Side-chain replacements in a nanobody directed at an HMA domain

The target is an HMA domain-containing protein from Actinomycetota.

Target sequence: MNAKRQMKVGRETSEVTYIVLNMDSDHSETTVSDRLLANPGVDAVVVDLERKGVTVRGQHLDVLALRASIESVGYQAA

Starting nanobody (the binder), numbered sequentially along the chain: EVQLVESGGGQVETGGSLRLSCQASGSLSSLDIVAWFRQRPGKEREFVATIHTSDGSTTYGSSVKGRFTISRDNAKSTVYLQMNSLKPEDTAVYYCYAQRYKSDSWGQGTQVTVSS

The two are predicted to dock like this:
């Protein structure tokens, strides 16, 4: 186990935000969002294209797996 | 849950080659992606390569593109990472990762050491 999950307030819901440096179009945000939604525990993904932010909300989120999802489609998570 | 077992790690001289294997407990067609990640000493785990099981398309990290090749053998339920032109910077624990809708797994890792 090389990473810990982050849990807000220790309840059922948690939230993680990634900065995705090379995200520059509506197609890139759809591609990243769809891959993240396929992860276990993800309930919602919110993309802020101007700030390059991708916020993932859900339960029992695995931060390494979420980063893997972003990178598996060719984007860099900072 | 899909179980993943990596093998093929070891020591090799700079410029050498190794092939890593990741055997999945079920058919590869039941997965959406299989990927390799690595963790270099003192660094965070980083992306190496992905293969998409539906069409065989691949994606590579910039530091390994042109030197590493990800491939698969569906009959053996195995994904490979062919590592050529190895450098000391490639020294790391290499992890296999697999995902399908709402389910994922990490392997336990295999050590690769590239000596000067």
């Amino acid at each position: 186990m090389n990473a810990k999950r982050q849990m807000k307030v220790g309840r059922e819901t948690s939230e993680v935000t990634y900065i995705v440096l090379n995200m520059d179009s509506d197609h890139s945000e759809t591609t990243v969002s769809d891959r993240l939604l396929a992860n276990p525990g993800v309930d919602a993904v919110v993309v802020d294209l101007e700030r390059k932010g991708v916020t993932v909300r859900g339960q029992h989120l695995d931060v390494l797996a979420l980063r893997a999802s972003i990178e598996s489609v060719g984007y860099q998570a900072a | 849950e899909v179980q993943l077992v990596e093998s093929g790690g070891g020591q090799v001289e700079t410029g050498g080659s190794l092939r890593l294997s990741c055997q999945a407990s079920g058919s590869l067609s039941s997965l959406d992606i299989v990927a390799w990640f690595r963790q270099r000493p003192g660094k965070e785990r980083e992306f190496v390569a992905t293969i998409h099981t539906s069409d065989g398309s691949t994606t590579y990290g910039s530091s390994v593109k042109g030197r590493f090749t990800i491939s698969r053998d569906n009959a053996k339920s195995t994904v490979y990472l062919q590592m050529n032109s190895l450098k000391p910077e490639d020294t790391a624990v290499y992890y296999c990762y697999a995902q399908r809708y709402k389910s994922d797994s990490w392997g336990q890792g295999t050590q690769v050491t590239v000596s000067s």

All structures and effects described here are computed predictions of the binding interface, and none has been measured.

In round 1, the Q99E variant is predicted to bind the target worse than the starting design. The replacement turns a neutral amide in the binder's CDR3 into a negatively charged carboxylate. Neither sequence can be placed reliably on the target, so no contact explains the difference. The starting design remains the parent, the sequence on which the next round builds.

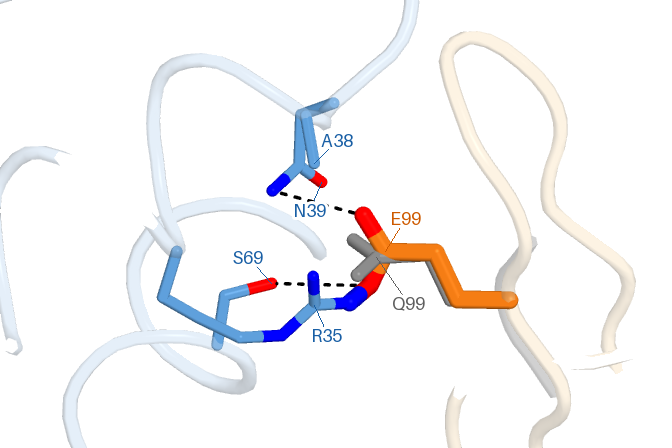
Q99E with target Arg35, Ala38, Asn39 and Ser69, with the old side chain in gray, the new one in orange and target residues in blue, as in all close-ups. Here and below, any dashes link polar atoms that lie close in one sampled model; the discussion ignores those that don't recur across predictions.

In round 2, the binder is altered by Y97R and K102I, and its predicted grip on the target loosens. CDR3 gains a positive charge in place of an aromatic ring and trades a lysine for a branched hydrocarbon. The binding mode is still undefined, leaving the loss unexplained, and neither replacement is kept.

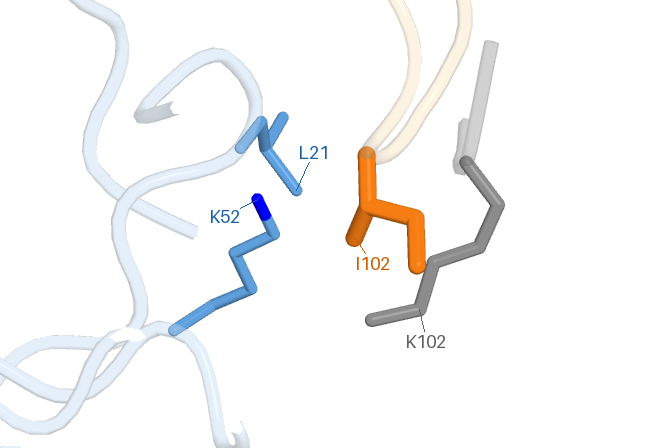
K102I with target Leu21 and Lys52, the old binder superposed on the new pose.

For the Y101R and S103P variant of round 3, the modelled interface binds worse. Arginine replaces another CDR3 ring, and proline restricts the loop backbone. With no dependable placement before or after, there are no contacts to interpret, and the parent stands.

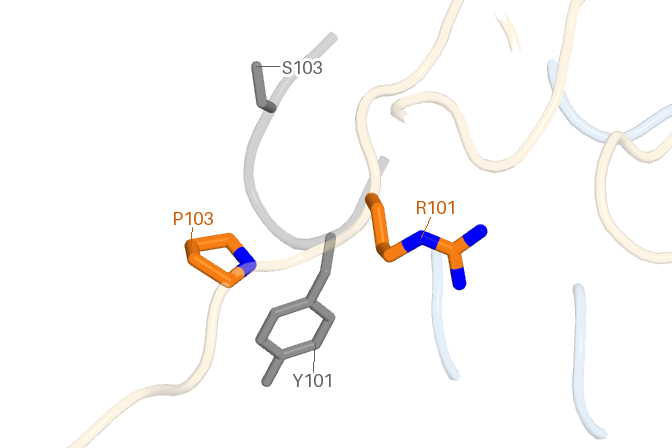
Y101R and S103P, the old binder superposed on the new pose, with no target residue near enough to draw.

In round 4, Y97M, S103A and D104E together are predicted to impair binding. They exchange a ring for a flexible thioether, remove a hydroxyl and lengthen an acidic side chain, all in CDR3. The complex again remains too uncertain to suggest a cause, and all three are dropped.

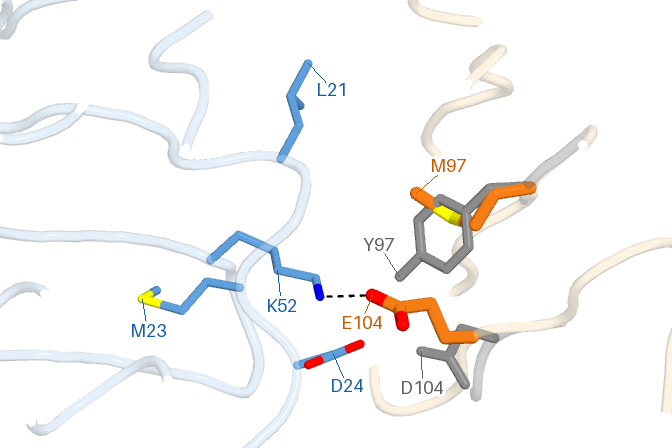
D104E and Y97M with target Leu21, Met23, Asp24 and Lys52, the old binder superposed on the new pose.

Introducing T50S, H52F and T59I into CDR2 in round 5 is expected to raise binding. A well-defined complex now appears. Binder Ser50 rests against target Ser72 and hydrogen-bonds to its backbone, binder Phe52 lies against target Val73, and binder Ile59 covers Val73 and Gly74. This patch is the end of a helix and the start of the following loop, and it plausibly suits a small hydrogen-bond donor flanked by nonpolar groups. The gain belongs to the three replacements jointly, and the variant becomes the parent.

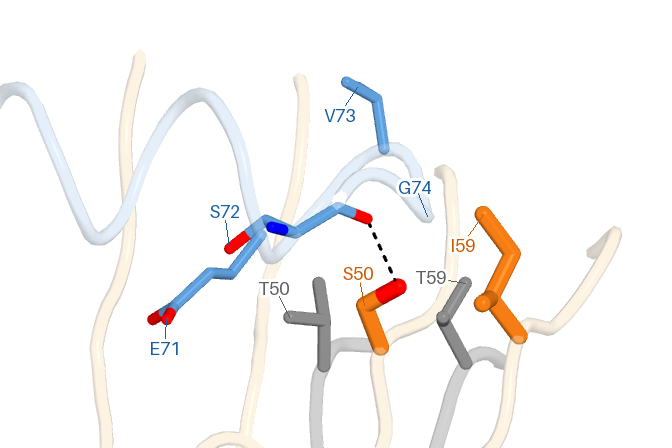
T59I and T50S with target Glu71, Ser72, Val73 and Gly74.

In round 6, the variant carrying S50T and I59V is predicted to bind worse. The parent's contacts from Ser50 to target Ser72 and from Ile59 to target Val73 and Gly74 give way to an uncertain placement. Threonine retains a hydroxyl but adds a methyl group that may crowd the helix, while valine is one carbon shorter than isoleucine and may reach less well. Either could be responsible, and both are discarded.

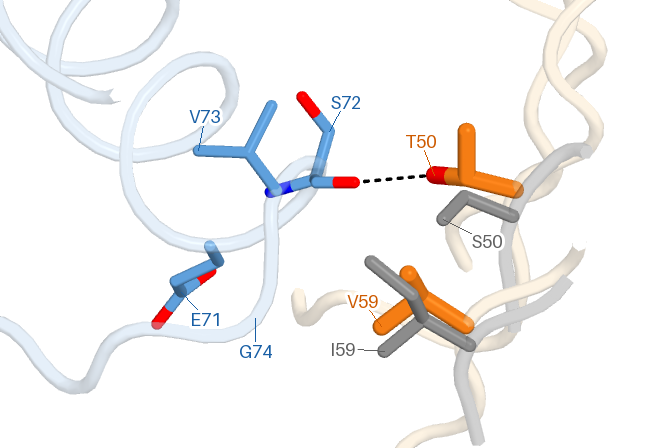
I59V and S50T with target Glu71, Ser72, Val73 and Gly74.

In round 7, the binder is altered by I59T alone, which loosens its modelled grip. Whereas Ile59 sits against target Val73 and Gly74, the smaller, polar threonine only grazes Ser72 and Gly74. Binder Gln99 gains contact with target Ala38, but binder Ile33 loses target Arg35 and binder Phe37 loses target Glu71. This single reversion shows that isoleucine contributes in its own right, probably by providing nonpolar surface that steadies the wider interface. Ile59 stays.

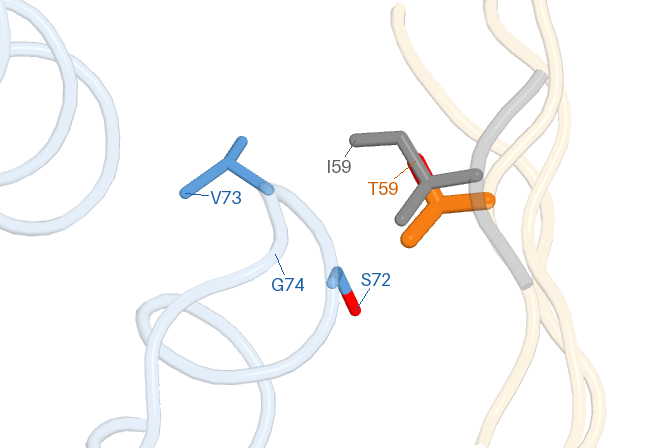
I59T with target Ser72, Val73 and Gly74.

For the Y101N variant of round 8, the predicted interface binds far worse. In the parent, the ring of CDR3 Tyr101 leans on target Ala38, a small nonpolar helix residue. With asparagine, the binder no longer has a reliable position at all. A short polar amide is presumably a poor substitute for a ring that can cover this surface or support the loop, and Tyr101 is retained.

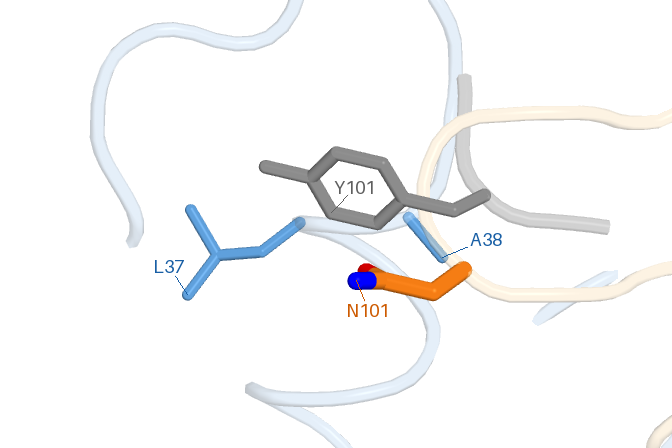
Y101N with target Leu37 and Ala38.

In round 9, R100G is predicted to improve binding. The contacts do not account for this: arginine and glycine in this CDR3 position both merely brush target Ala38, and the neighbouring Tyr101 even loses its close contact with that residue. Glycine may let the loop adopt a more comfortable backbone shape, or it may help to shed a long, charged side chain that contributes little. Gly100 is carried forward.

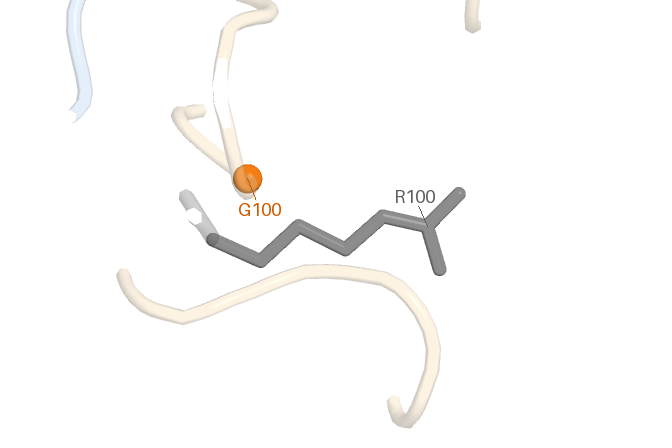
R100G, with no target residue near enough to draw.

Introducing Q99E in round 10 is expected to leave binding about intact. In the current parent, Gln99 hydrogen-bonds to the target's Arg35 backbone and makes further hydrogen bonds with Arg35 and Ser69. Glutamate contacts both residues, keeps a bond to Ser69 and forms a salt bridge with Arg35, but it cannot donate a hydrogen bond to a backbone carbonyl. Binder Tyr97 also loses its bond to Ser69. The new charge pair seems only to offset these losses, and the parent keeps Gln99.

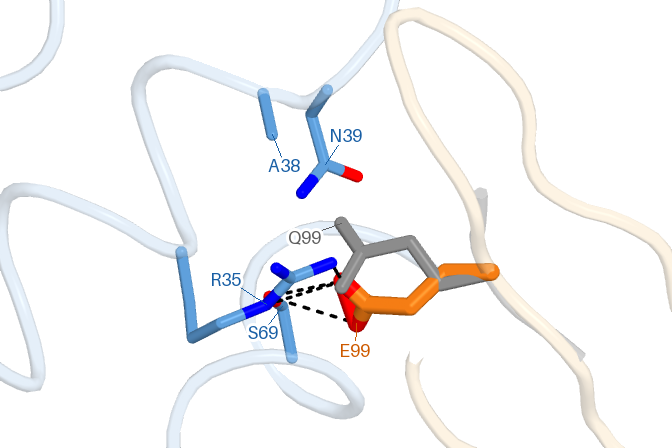
Q99E with target Arg35, Ala38, Asn39 and Ser69.

In round 11, the variant with D32N, S50G and S103A is predicted to bind far worse, and its placement becomes unreliable. In the parent, CDR1 Asp32 lies against target Arg35 and forms a salt bridge with it, which neutral asparagine cannot do. Glycine lacks the hydroxyl through which Ser50 bonds to the target's Ser72 backbone. Binder Ser103 only skims target Ala38 and Pro40, so the first two replacements are the likelier causes, although they are not tested separately. None is adopted.

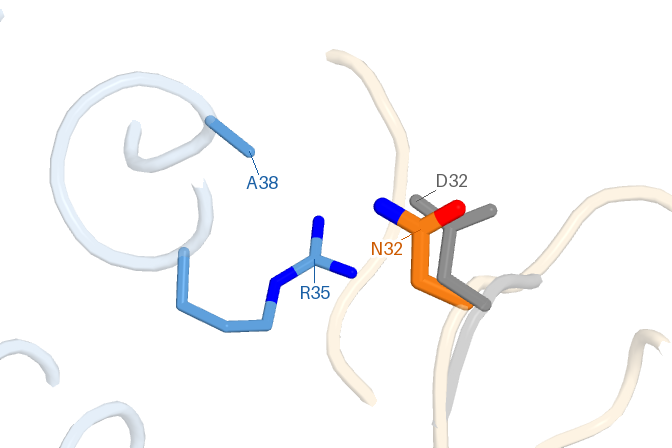
D32N with target Arg35 and Ala38, the variant superposed on the earlier design's pose.

In round 12, the binder is altered by K102N, and its computed grip weakens. CDR3 Lys102 hydrogen-bonds to the backbone of target Leu37 and Val42, while its own main chain bonds to that of Ala38. Asparagine preserves only the main-chain bond. Binder Ser103 adds another main-chain bond to Ala38, but binder Asp104 loses contact with target Pro40. Where a helix ends, exposed carbonyls welcome a positively charged donor, and asparagine is probably too short to take over this role. Lys102 remains.

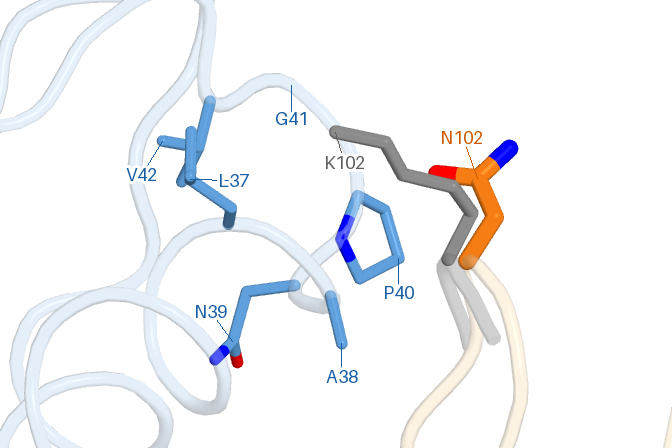
K102N with target Leu37, Ala38, Asn39, Pro40, Gly41 and Val42.

For the G100Y and D104M variant of round 13, the modelled interface binds far worse. In the parent, Gly100 has only marginal contact with target Ala38, and Asp104 rests on target Pro40. The variant has no settled binding mode. A bulky ring may disturb a loop shape that glycine permits, but methionine could also contribute, and both replacements are rejected.

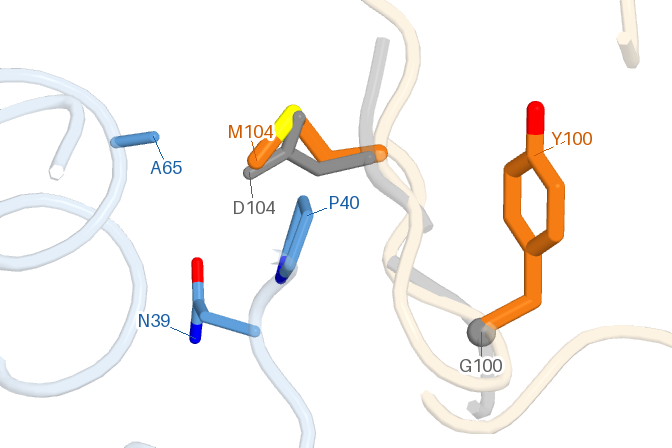
D104M and G100Y with target Asn39, Pro40 and Ala65.

In round 14, Y101W and S103T are predicted to improve binding. Binder Tyr101 by now only brushes target Ala38, whereas the larger tryptophan ring lies against both Leu37 and Ala38. Thr103, like the serine before it, just skims Ala38 and Pro40. Binder Gln99 gains a hydrogen bond to target Asn39, while it and Tyr97 lose theirs to Ser69. Broader nonpolar coverage by tryptophan is the most evident explanation, though its effect is not isolated. Both replacements enter the parent.

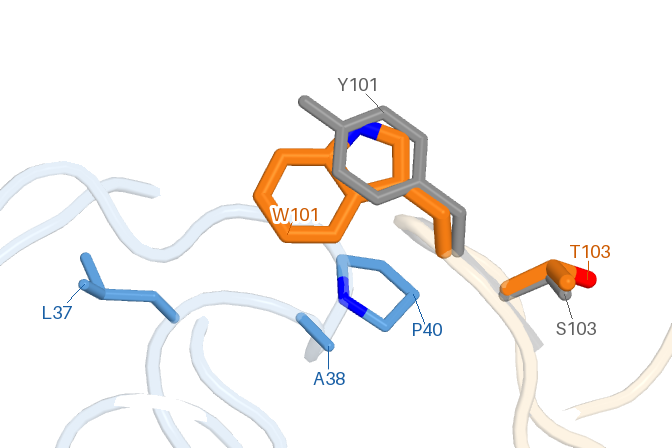
Y101W and S103T with target Leu37, Ala38 and Pro40.

Introducing L31F and Q99E in round 15 is expected to lower binding. CDR1 position 31 makes no consistent target contact as either leucine or phenylalanine. Glu99 again forms a salt bridge with target Arg35, bonds to Ser69 and touches both, at the cost of glutamine's hydrogen bonds to the Arg35 backbone and Asn39. In addition, binder Trp101 loses target Leu37, and binder Asp104 comes close to the like-charged target Asp62. These shifts may outweigh the salt bridge, although an indirect effect of Phe31 cannot be excluded. The parent is unchanged.

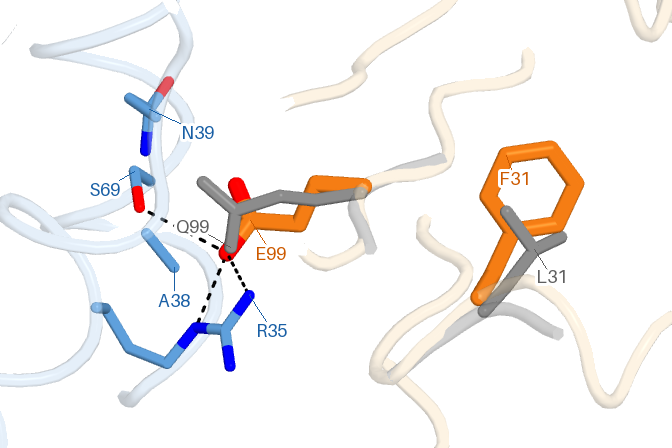
Q99E and L31F with target Arg35, Ala38, Asn39 and Ser69.

In round 16, the G100A and K102Y variant is predicted to bind far worse and cannot be positioned with confidence. The parent's Lys102 bonds to the backbone of target Leu37, Asn39 and Val42, besides its main-chain bond to Ala38. Tyrosine's single hydroxyl is unlikely to reproduce that network. Gly100 only grazes target Arg35 and Ala38, but alanine may restrict the loop there. The two effects cannot be separated, and neither replacement is kept.

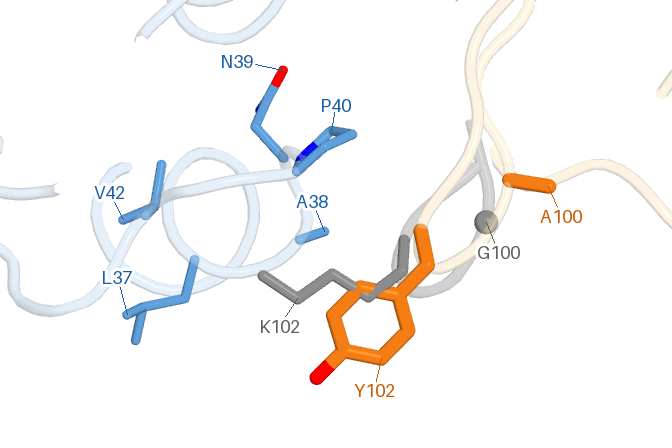
K102Y and G100A with target Leu37, Ala38, Asn39, Pro40 and Val42.

In round 17, the binder is altered by D32W and Y97G, and its predicted grip loosens greatly. Tryptophan removes the charge that pairs Asp32 with target Arg35. Glycine removes the Tyr97 side chain, which bonds to the backbone of target Ala65 and lies against Ala68. With a contact to each of two target helices removed, the loss of a defined complex is unsurprising, though the share of each is unknown. The parent is retained.

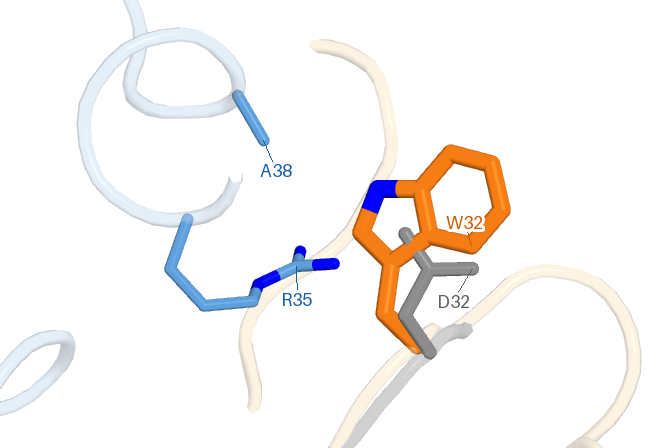
D32W with target Arg35 and Ala38, the variant superposed on the earlier design's pose.

For the F52L and D104S variant of round 18, the computed interface binds better. Both positions actually make less contact: Leu52 just reaches target Ser72 where Phe52 lay against Val73, and Ser104 skims target Asn39, Pro40 and Ala65 where Asp104 rested on Pro40. Binder Trp101 also loses target Leu37, but Tyr97 now settles against target Ala65 and Ser69. The smaller side chains may let the binder sit closer to that helix, and serine removes a negative charge that approached target Asp62 in round 15. Neither explanation is isolated, and both replacements are carried forward.

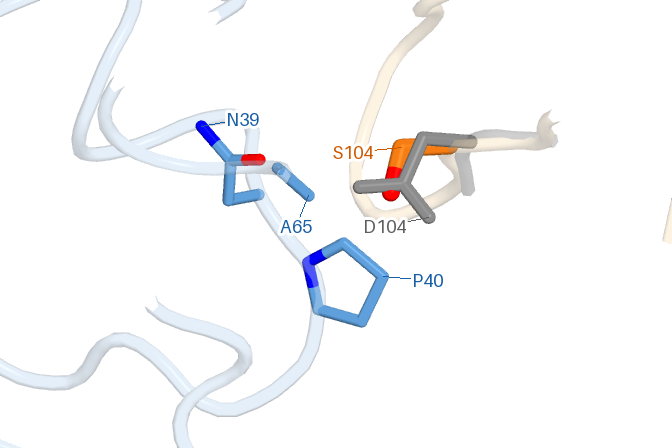
D104S with target Asn39, Pro40 and Ala65.

In round 19, D32Y, S50H and Q99Y together are predicted to impair binding severely, and no reliable complex remains. Rings replace three smaller polar residues: Asp32 with its salt bridge to target Arg35, Gln99 with its hydrogen bonds to the same arginine, and Ser50 with its bond to the target's Ser72 backbone. Crowding and lost polar contacts are both plausible causes, and the variant is discarded.

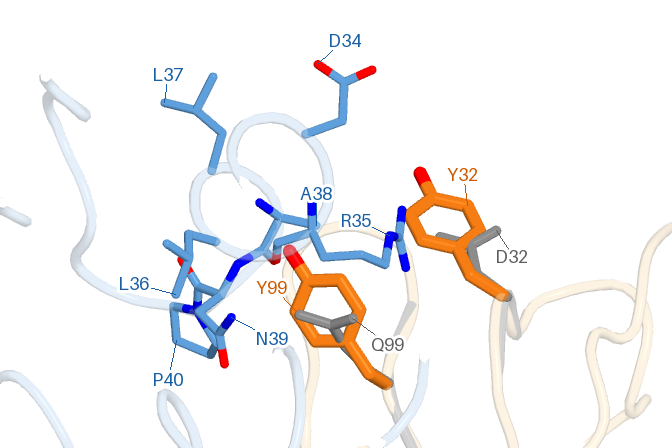
Q99Y and D32Y with target residues Asp34 through Pro40, the variant superposed on the earlier design's pose.

The best design overall comes from round 18 and differs from the start by T50S, H52L, T59I, R100G, Y101W, S103T and D104S. It is predicted to bind far better than the starting nanobody, through a confidently modelled interface.

Final sequence: EVQLVESGGGQVETGGSLRLSCQASGSLSSLDIVAWFRQRPGKEREFVASILTSDGSTIYGSSVKGRFTISRDNAKSTVYLQMNSLKPEDTAVYYCYAQGWKTSSWGQGTQVTVSS

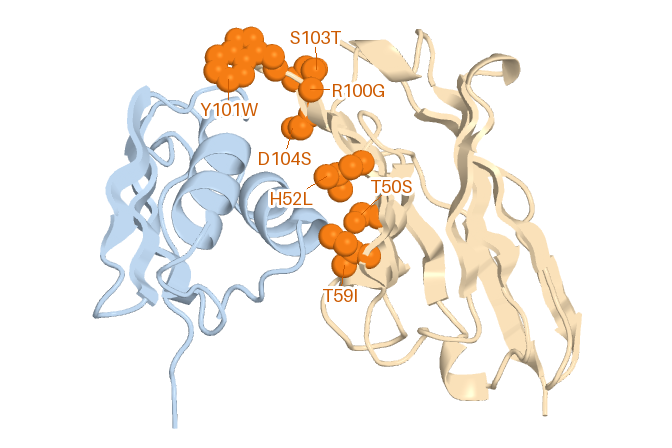
The whole final complex, with the target in pale blue, the binder in pale orange and side chains that differ from the start as orange spheres.

The predictions favor a binder that spans two target helices and the loops that follow them. At target Arg35, they favor an acidic Asp32, a neutral hydrogen-bonding Gln99 and the nonpolar Ile33. Around target Leu37 to Val42, they favor a large ring such as Trp101 over Ala38 and the long, charged Lys102 reaching the backbone, with glycine at binder position 100. Along target Leu64 to Ser72, the binder's aromatic Tyr97 and framework Phe37, Phe47 and Trp106 provide the covering surface, with Tyr97 also bonding to the Ala65 backbone. At target Ser72 to Gly74, a small hydroxyl at binder position 50 and a hydrophobic isoleucine at 59 are preferred, while leucine at 52 and serine at 104 are favored as a pair.

The clearest things to avoid, each predicted to weaken binding on its own, are threonine at binder position 59 and asparagine at 101 or 102. Glutamate at 99 brings no predicted gain despite its salt bridge. Replacing Asp32, Ser50, Tyr97 or Gly100 is also disfavored, although that evidence comes only from combined replacements.